# Variants of a nanobody against an SprT-like domain-containing protein

The target is the SprT-like domain-containing protein from Acidobacteriota; the sequence shown may be one domain of it.

Target sequence: MTKAALKHHRQRVRRALEYVKKRLKLDHEFVVVAGEPKEQFGLLDIQRSDRGTEDKKTWIVTFDADLVAGETMQALRRHAFHEMLHALTWPLFDETEAAIRRIPDSRVRQEVLSRALDARENIVYDLERKVGPLAFPHLPWNEP

Starting nanobody sequence, the first parent: EVQLVESGGGLVQAGGSLRLSCVASGITIRSYEMAWYRQPPGNERDWVATIFGGETDYADSVKGRFTVSRDNAKNTLYLQMNSLEPEDTATYYCWDGDNNIWGQGTLVTVSS

Predicted complex (target, then binder):
Amino acid sequence: MTKAALKHHRQRVRRALEYVKKRLKLDHEFVVVAGEPKEQFGLLDIQRSDRGTEDKKTWIVTFDADLVAGETMQALRRHAFHEMLHALTWPLFDETEAAIRRIPDSRVRQEVLSRALDARENIVYDLERKVGPLAFPHLPWNEP
Amino acid sequence: EVQLVESGGGLVQAGGSLRLSCVASGITIRSYEMAWYRQPPGNERDWVATIFGGETDYADSVKGRFTVSRDNAKNTLYLQMNSLEPEDTATYYCWDGDNNIWGQGTLVTVSS
Repeated sequence: MTKAALKHHRQRVRRALEYVKKRLKLDHEFVVVAGEPKEQFGLLDIQRSDRGTEDKKTWIVTFDADLVAGETMQALRRHAFHEMLHALTWPLFDETEAAIRRIPDSRVRQEVLSRALDARENIVYDLERKVGPLAFPHLPWNEP
Repeated sequence: EVQLVESGGGLVQAGGSLRLSCVASGITIRSYEMAWYRQPPGNERDWVATIFGGETDYADSVKGRFTVSRDNAKNTLYLQMNSLEPEDTATYYCWDGDNNIWGQGTLVTVSS
């Protein structure tokens, strides 16, 4: 992928995030970077940066440029909403993870963490499937 | 059926101008992300310009020389190319970013 095409797709990802941010009246700040999402989480991956204030965090959104190039803007907006749900639920998961880290037995700790991560993903997918069509009725919720 | 058909390519001398057109059918492009790409001989397809709503953006190599626009009444995307250089020689493609649809391309050859 050329440098110019990479710039274009970075802008497309930023536009998708700003669309969701504006629709939901949020004030999140994003830094959009090209890369390979860790552990093959696919198109987009959001992480909290430690550079923000407690009340307003900077979020790092990493995108897979080859996958983004194959996506429509409406699909990117749907994926951006999915990542925003991770950002919105992040404080609850921080508290959950902190509690899990106090478990002294490493096998029990890893078991509980694995189940908590699965539950987080399930909640985010459920919210996406149920709230997404209501909040963004024109996005392609029934497409793969 | 959604189709994009490019036209306006041809042979032009360096320093010259051309205007490319992309006529869309089966969709209304008014609010869509539309772009021009180009593929130089023996190279990969590369981004040239985008229009999305009222905003335009350009690759650094064409900024100041190329202008993307659209006529919503004619459902047509344009690329005005001025101060053409031999390195602008390529097949130019119209792209619909909302549906991920490509035209078949129009060849532009810039001779020195």

No laboratory measurement stands behind anything below: every structure and every effect on binding is a computed prediction.

1. Binding affinity following E33Y + Y58K is predicted to turn out much lower. In the parent, the binder's Glu33, in CDR1, forms salt bridges with the target's Arg12 and Arg15 and a hydrogen bond with its His8. Tyr58, in CDR2, only grazes the target's Lys7. The model cannot place the variant reliably, so no new contacts can be read. A likely reason is charge: tyrosine cannot pair ionically with the arginines, and Lys58 would bring a positive charge towards Lys7. The parent is kept.

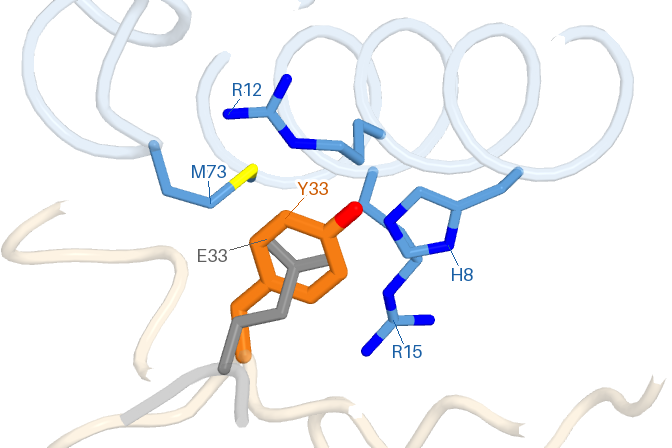
Close-up of E33Y, with the old side chain gray, the new one orange, and the target's His8, Arg12, Arg15 and Met73 blue. Here and below, any dashes link polar atoms that lie close in one sampled model; the description keeps to bonds found in a majority of the models.

2. T50K + N100Q is likely a large setback, according to the prediction. Thr50, in the binder's CDR2, hydrogen-bonds to the target's His8, while the side chain of Asn100, in CDR3, hydrogen-bonds to the backbone of the target's Gly70. Neither contact can be traced in the variant, whose predicted position is too uncertain. Glutamine has the same polar group as asparagine on a longer chain, and that extra length may spoil the fit at Gly70. The two mutations are not separated, and the parent stays.

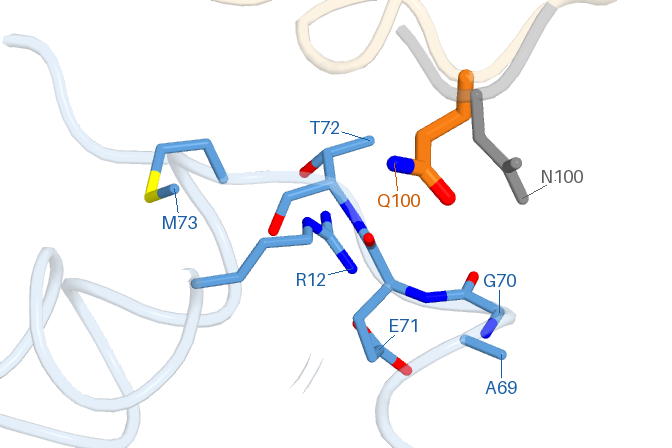
Close-up of N100Q, the variant laid onto the earlier design's pose, with the target's Gly70, Glu71, Thr72 and Met73 among the residues drawn.

3. The E33F + F52V + G97R + N99I variant is predicted to bind the target far less tightly than the parent. Before the change, Glu33 pairs with the target's Arg12 and Arg15, Phe52 in CDR2 lies against Arg15, Gly97 in CDR3 shares a backbone-to-backbone hydrogen bond with Met73, and Asn99 brushes Thr72. Afterwards the model gives no dependable placement. Electrostatics offers a plausible reason: E33F removes a negative charge that faces two arginines, and G97R adds a positive one. The parent is unchanged.

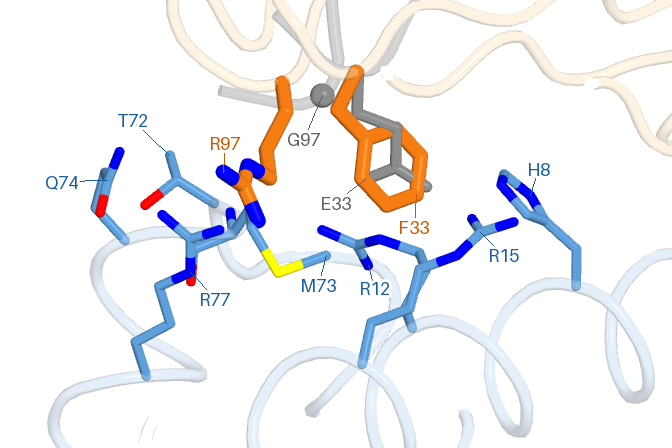
Close-up of G97R and E33F, the variant laid onto the earlier design's pose, with the target's Arg12, Arg15, Met73 and Arg77 among the residues drawn.

4. The predicted effect of T50S + A59I + D98Y on binding, judged against the parent, is a large reduction. Thr50 gives up its hydroxyl-bearing side chain for a smaller one that keeps the hydroxyl, at the place where it hydrogen-bonds to the target's His8. Ala59, also in CDR2, lightly touches Ala4, and Asp98 in CDR3 skims Thr72, Met73 and Gln74. The variant's pose is unreliable. Ile59 and Tyr98 are both bulkier than what they replace, so crowding is possible, though the contacts do not settle it. The parent remains.

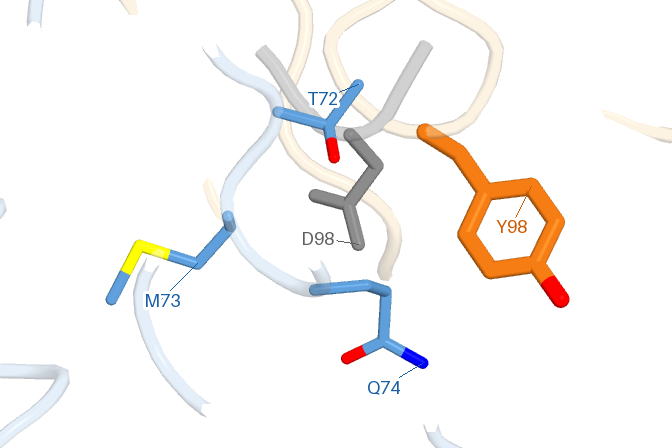
Close-up of D98Y, with the target's Thr72, Met73 and Gln74.

5. Binding affinity following T50E + F52Y + D98G + N100S is predicted to turn out much lower. The parent's Thr50 hydrogen-bonds to the target's His8, Phe52 rests on Arg15, Asp98 lightly meets Thr72, Met73 and Gln74, and Asn100 hydrogen-bonds to the backbone of Gly70. None of these can be followed into the variant, which the model fails to position with certainty. Serine is shorter than asparagine and may not reach Gly70, but with four mutations together that is only one possible contribution. The parent stands.

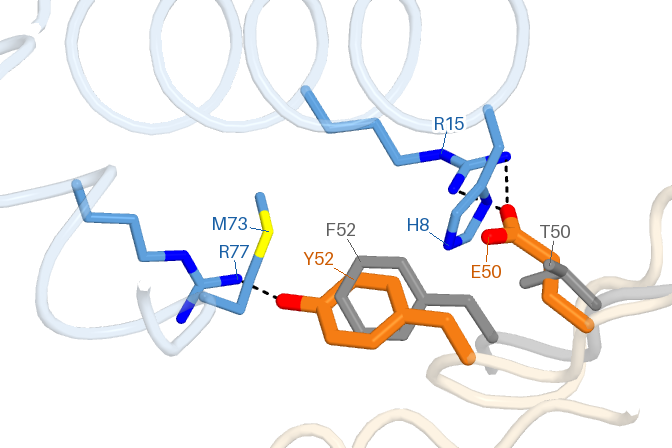
Close-up of F52Y and T50E, with the target's His8, Arg15, Met73 and Arg77.

6. E33D + T50S is likely an improvement, according to the prediction. Asp33 keeps a salt bridge with the target's Arg12 and now rests against Met73, but gives up Glu33's links to His8 and Arg15. Ser50 merely grazes His8 and Arg15, without the hydrogen bond of Thr50. Elsewhere, Glu55 in CDR2 gains a salt bridge with Arg15, and the backbone of Tyr58 hydrogen-bonds to Lys7; framework Glu44 loses its contact with Met1. The gain may come from sharing the two arginines between two acids. Neither mutation is isolated, and both are carried forward in the new parent.

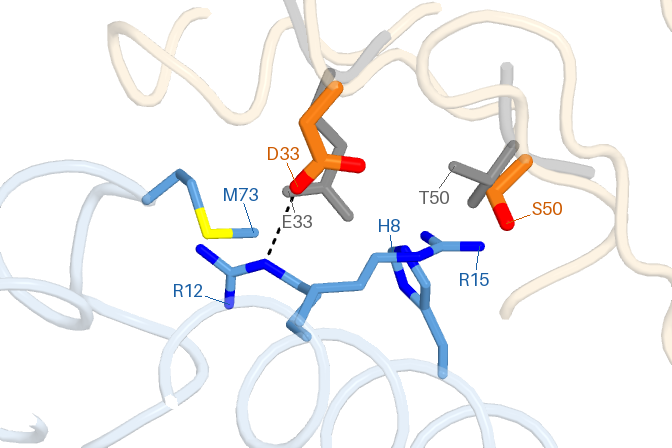
Close-up of E33D and T50S, with the target's His8, Arg12, Arg15 and Met73.

7. The F52A + D98N + N99T variant is predicted to bind the target more tightly than the parent. Phe52 lies against the target's Arg15, and the much smaller Ala52 still does. Asn98 brushes Thr72 and Met73 just as Asp98 did, and Thr99 touches Thr72 as lightly as Asn99. With so little altered, the contacts do not explain the gain, nor do they show which mutation matters. All three join E33D and T50S in the new parent.

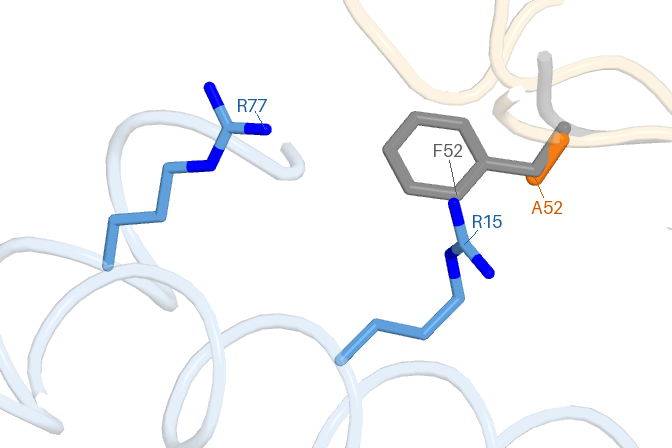
Close-up of F52A, with the target's Arg15 and Arg77.

8. The predicted effect of S50N + D57A + Y58I on binding, judged against the parent, is a large reduction. All three positions are in CDR2. In the parent, Ser50 brushes the target's His8, Asp57 forms a salt bridge with Lys7, and the backbone of Tyr58 hydrogen-bonds to that same lysine. The variant has no trustworthy pose to compare. Alanine carries no charge, so the loss of the ionic partner for Lys7 is a reasonable suspect, although the other two mutations may contribute. The parent is retained.

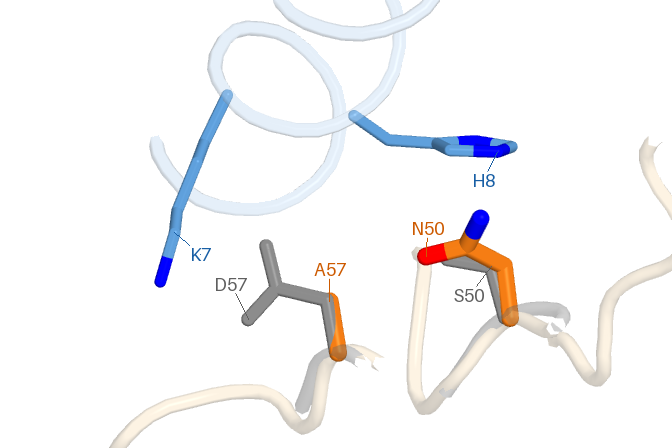
Close-up of S50N and D57A, the variant laid onto the earlier design's pose, with the target's Lys7 and His8.

9. Binding affinity following E55L + W95Y + N98K is predicted to turn out much lower. Glu55 in CDR2 forms a salt bridge with the target's Arg15 in the parent. Trp95, in CDR3, lies across His8 and Arg12, and Asn98 touches Thr72 and Met73 lightly. The variant cannot be docked with any assurance. Leucine is uncharged and cannot replace the glutamate's ionic pairing with Arg15, which probably costs something; the shares of W95Y and N98K remain unknown. The parent does not change.

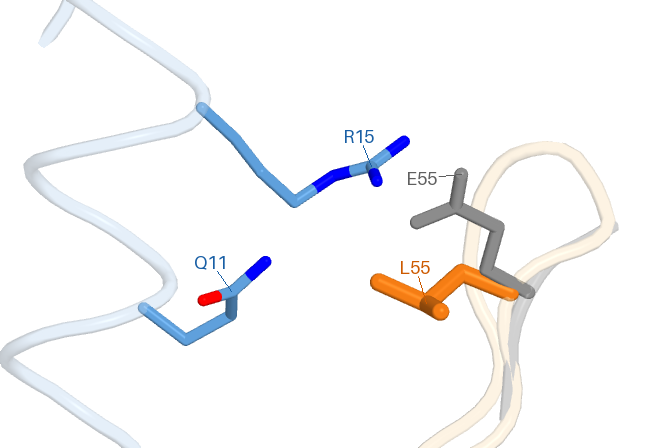
Close-up of E55L, the variant laid onto the earlier design's pose, with the target's Gln11 and Arg15.

10. D33E + Y58F is likely a large setback, according to the prediction. Asp33 forms a salt bridge with the target's Arg12 and touches Met73, while Tyr58 offers a backbone hydrogen bond to Lys7. Glutamate preserves the negative charge, and phenylalanine still has a backbone, so neither contact is obviously forbidden. Even so, the modelled variant settles nowhere with confidence. The contacts do not explain this result, and the two mutations cannot be told apart. The parent keeps Asp33 and Tyr58.

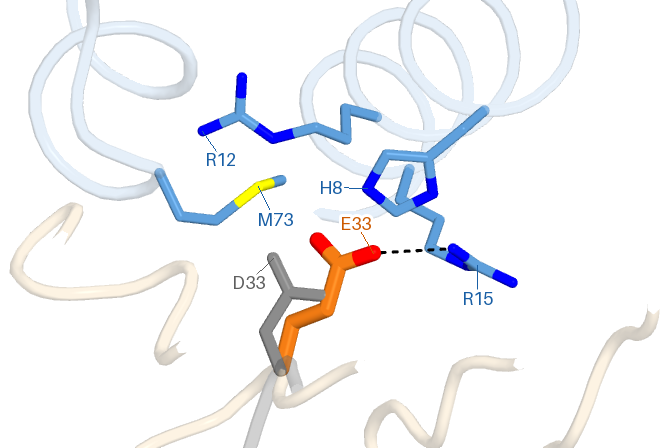
Close-up of D33E, with the target's His8, Arg12, Arg15 and Met73.

11. The D33Q + A52K + N98Q variant is predicted to bind the target far less tightly than the parent. Asp33 pairs with the target's Arg12, Ala52 lies against Arg15, and Asn98 skims Thr72 and Met73. No replacement contact can be read from the uncertain model. The changes of charge are probably unhelpful: glutamine is neutral where aspartate was negative, and Lys52 would set a positive charge near Arg15. N98Q is uncharged, and its part is unresolved. The parent is kept.

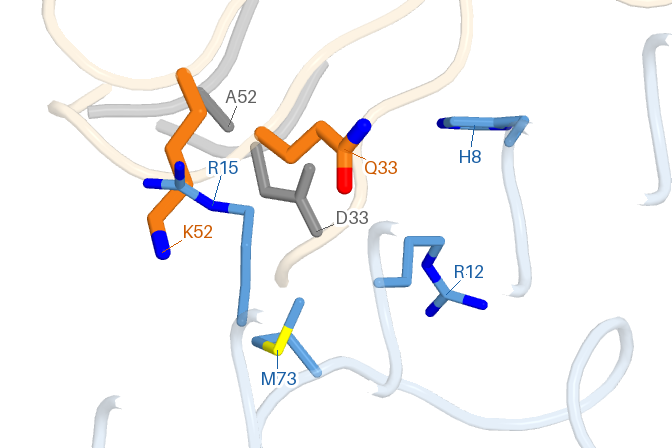
Close-up of D33Q and A52K, the variant laid onto the earlier design's pose, with the target's His8, Arg12, Arg15 and Met73.

12. The predicted effect of G53A + Y58I + T99P on binding, judged against the parent, is a reduction. This time the pose can be read. Ala53 grazes the target's Arg15, where Gly53 had no steady contact; Pro99 lies against Gly70, Glu71 and Thr72; and Trp95 reaches His9. Against that, Ile58 no longer makes the backbone hydrogen bond to Lys7, Asp33 loses its salt bridge with Arg12, Tyr37 its hydrogen bond to His9, and Trp47 its contact with Ala5. The added nonpolar contact probably does not repay the lost ionic and polar ones. The parent stays.

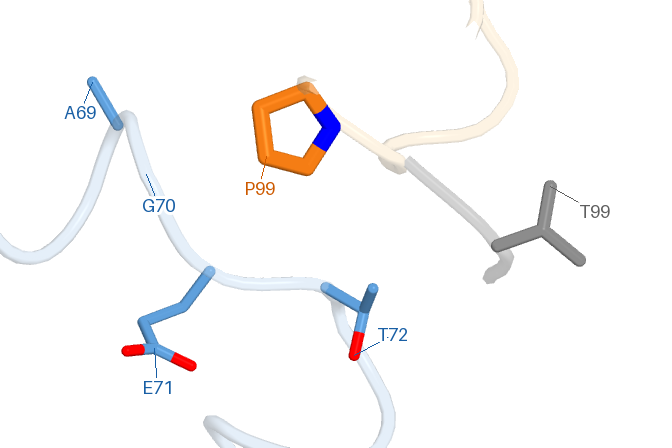
Close-up of T99P, the old binder laid onto the new pose, with the target's Ala69, Gly70, Glu71 and Thr72.

13. Binding affinity following G53D + N98D is predicted to turn out about the same. Asp53 comes just within reach of the target's Arg77, where Gly53 had no steady contact. Asp98 brushes Thr72, Met73 and Gln74, much as Asn98 brushes the first two. Each new acid makes only slight contact and forms no salt bridge, which may be why the added charge brings no clear benefit. With nothing gained, the parent is not replaced.

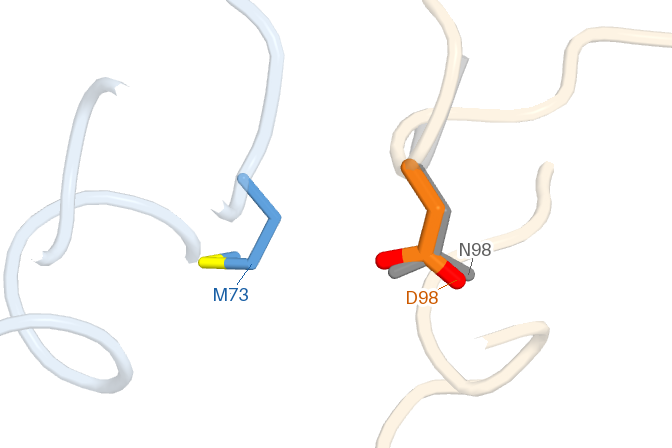
Close-up of N98D, with the target's Met73.

14. Y32H + D33E + T56I + G97D is likely an improvement, according to the prediction. Asp97 forms a salt bridge with the target's Arg12 and a side-chain hydrogen bond to the backbone of Met73, while keeping Gly97's backbone-to-backbone bond there. Glu33 now pairs with Arg15 and Arg77 instead of Arg12. Glu55 also gains Arg14, and Asp57 gains Arg15. Tyr37 loses its hydrogen bond to His9, and Trp47 its contacts with Ala5 and Lys7. Neither His32 nor Ile56 has a steady contact with the target. The wider pairing of acids with arginines plausibly accounts for the gain, though no mutation is isolated. All four are carried forward.

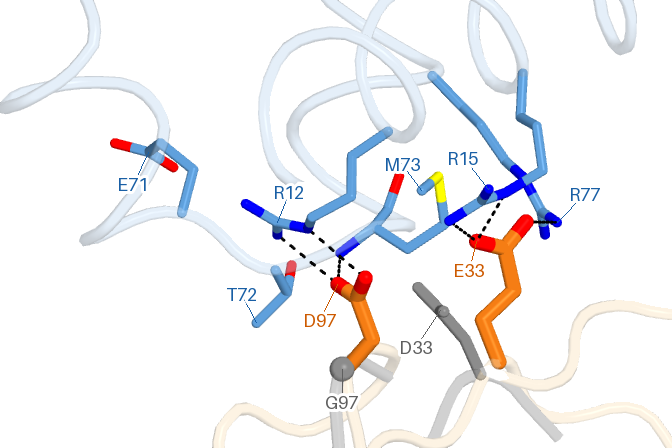
Close-up of G97D and D33E, with the target's Arg12, Arg15, Met73 and Arg77 among the residues drawn.

15. The S50T + Y58F + N100T variant is predicted to bind the target far less tightly than the parent. Thr50 hydrogen-bonds to the target's His8 and rests against it, and Thr100 settles on Thr72, where Asn100 only grazed Gly70 and Thr72. Phe58 still brushes Lys7, as Tyr58 did. Meanwhile Glu55 and Asp57 both lose their salt bridges with Arg15, and Asp57 leaves Gln11. Losing those ionic pairs probably outweighs the new contacts. The parent is unchanged.

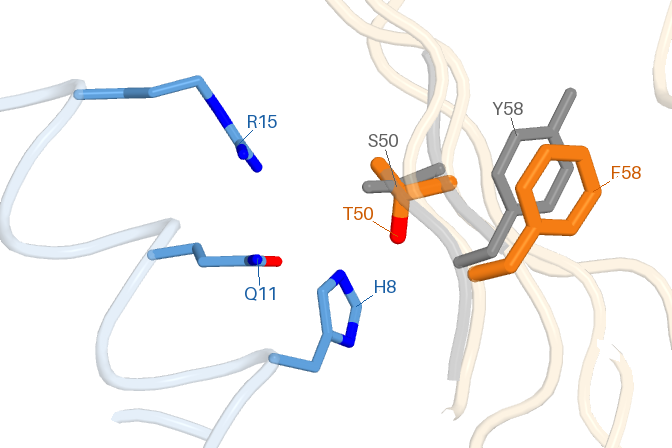
Close-up of S50T and Y58F, with the target's His8, Gln11 and Arg15.

16. The predicted effect of E33L + D57A on binding, judged against the parent, is a large reduction. Glu33 forms salt bridges with the target's Arg15 and Arg77 and touches Met73; Asp57 pairs with Arg15 and lies against Gln11. The variant's placement is too doubtful to interpret. Both mutations swap an acid for an uncharged side chain, so the likely cause is lost attraction to the arginines, without any way to divide the blame. The parent remains.

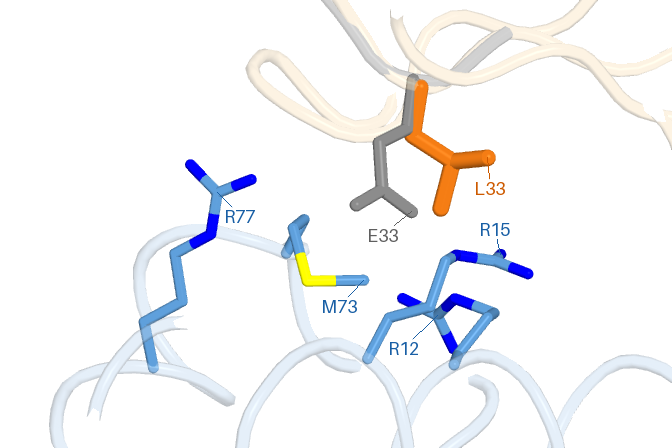
Close-up of E33L, the variant laid onto the earlier design's pose, with the target's Arg12, Arg15, Met73 and Arg77.

17. Binding affinity following A52F + N98D is predicted to turn out much lower. Phe52 still lies against the target's Arg15, as Ala52 does, and Asp98 skims the same Thr72, Met73 and Gln74 as Asn98. Ser50 gains a hydrogen bond to His8, and Asp57 exchanges its packing against Gln11 for a hydrogen bond. Glu55, however, loses its salt bridges with both Arg14 and Arg15. The larger Phe52 may disturb that neighbouring pairing, but N98D is present too, so this is tentative. The parent is retained.

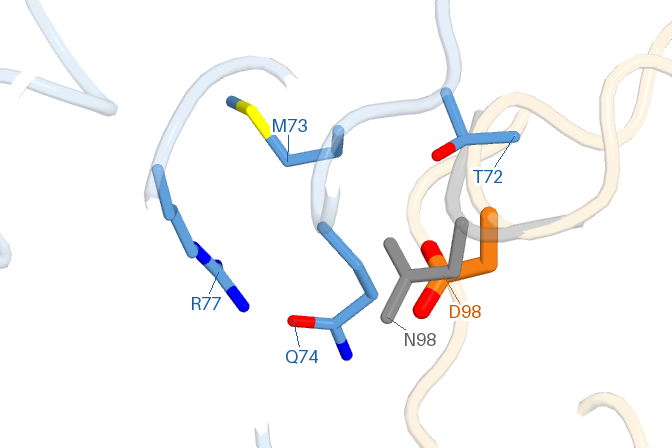
Close-up of N98D, with the target's Thr72, Met73, Gln74 and Arg77.

The best design overall is therefore the variant from paragraph 14. It is predicted to bind far better than the starting nanobody, with moderate confidence in its modelled interface. It differs from the start by Y32H + T50S + F52A + T56I + G97D + D98N + N99T; position 33 has returned to glutamate.

Final nanobody sequence: EVQLVESGGGLVQAGGSLRLSCVASGITIRSHEMAWYRQPPGNERDWVASIAGGEIDYADSVKGRFTVSRDNAKNTLYLQMNSLEPEDTATYYCWDDNTNIWGQGTLVTVSS

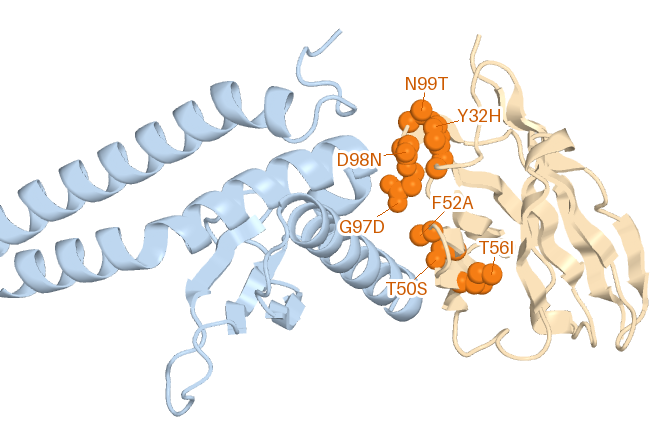
The whole final complex, with the target pale blue, the binder pale orange, and the side chains that differ from the start shown as orange spheres.

What this target wants from a binder, as far as the predictions go, is negative charge spread across its basic helices. Binder positions 33, 55, 57 and 97 carry that role in the final model, reaching the target's Arg12, Arg14, Arg15 and Arg77, and framework Asp60 pairs with Lys7. The predictions favor an acid at 33: every uncharged replacement there accompanies a large loss. Which acid suits best seems to depend on its surroundings, since glutamate appears in both a losing and a winning combination. Asp97 arrives with a gain, and losing the acid at 55 or 57 always accompanies a large loss.

Around these acids, the predictions favor small side chains at 50 and 52. Serine and alanine sit there in the final design, and returning to the starting threonine or phenylalanine coincides with losses, though always beside other mutations. Trp95, against His8 and Arg12, is best left alone, as is Tyr58, since every variant that changes it loses. The same holds for Asn100, even though its contact is slight in the later parent. Position 98 prefers a modest polar residue: asparagine is in the final design, while aspartate gives one neutral and one poor result in combination. Framework Tyr37, Asp46 and Trp47 also contact the target's first helix or the residues leading into it, but were never varied.

The main things to avoid are uncharged or positive replacements for the acids, and new lysines or arginines facing this basic surface. The binder's own Lys63 lies near the target's Lys7, an untested like-charge contact that deserves attention. Because nearly every lesson comes from mutations made together, each is best treated as a hypothesis to test one change at a time.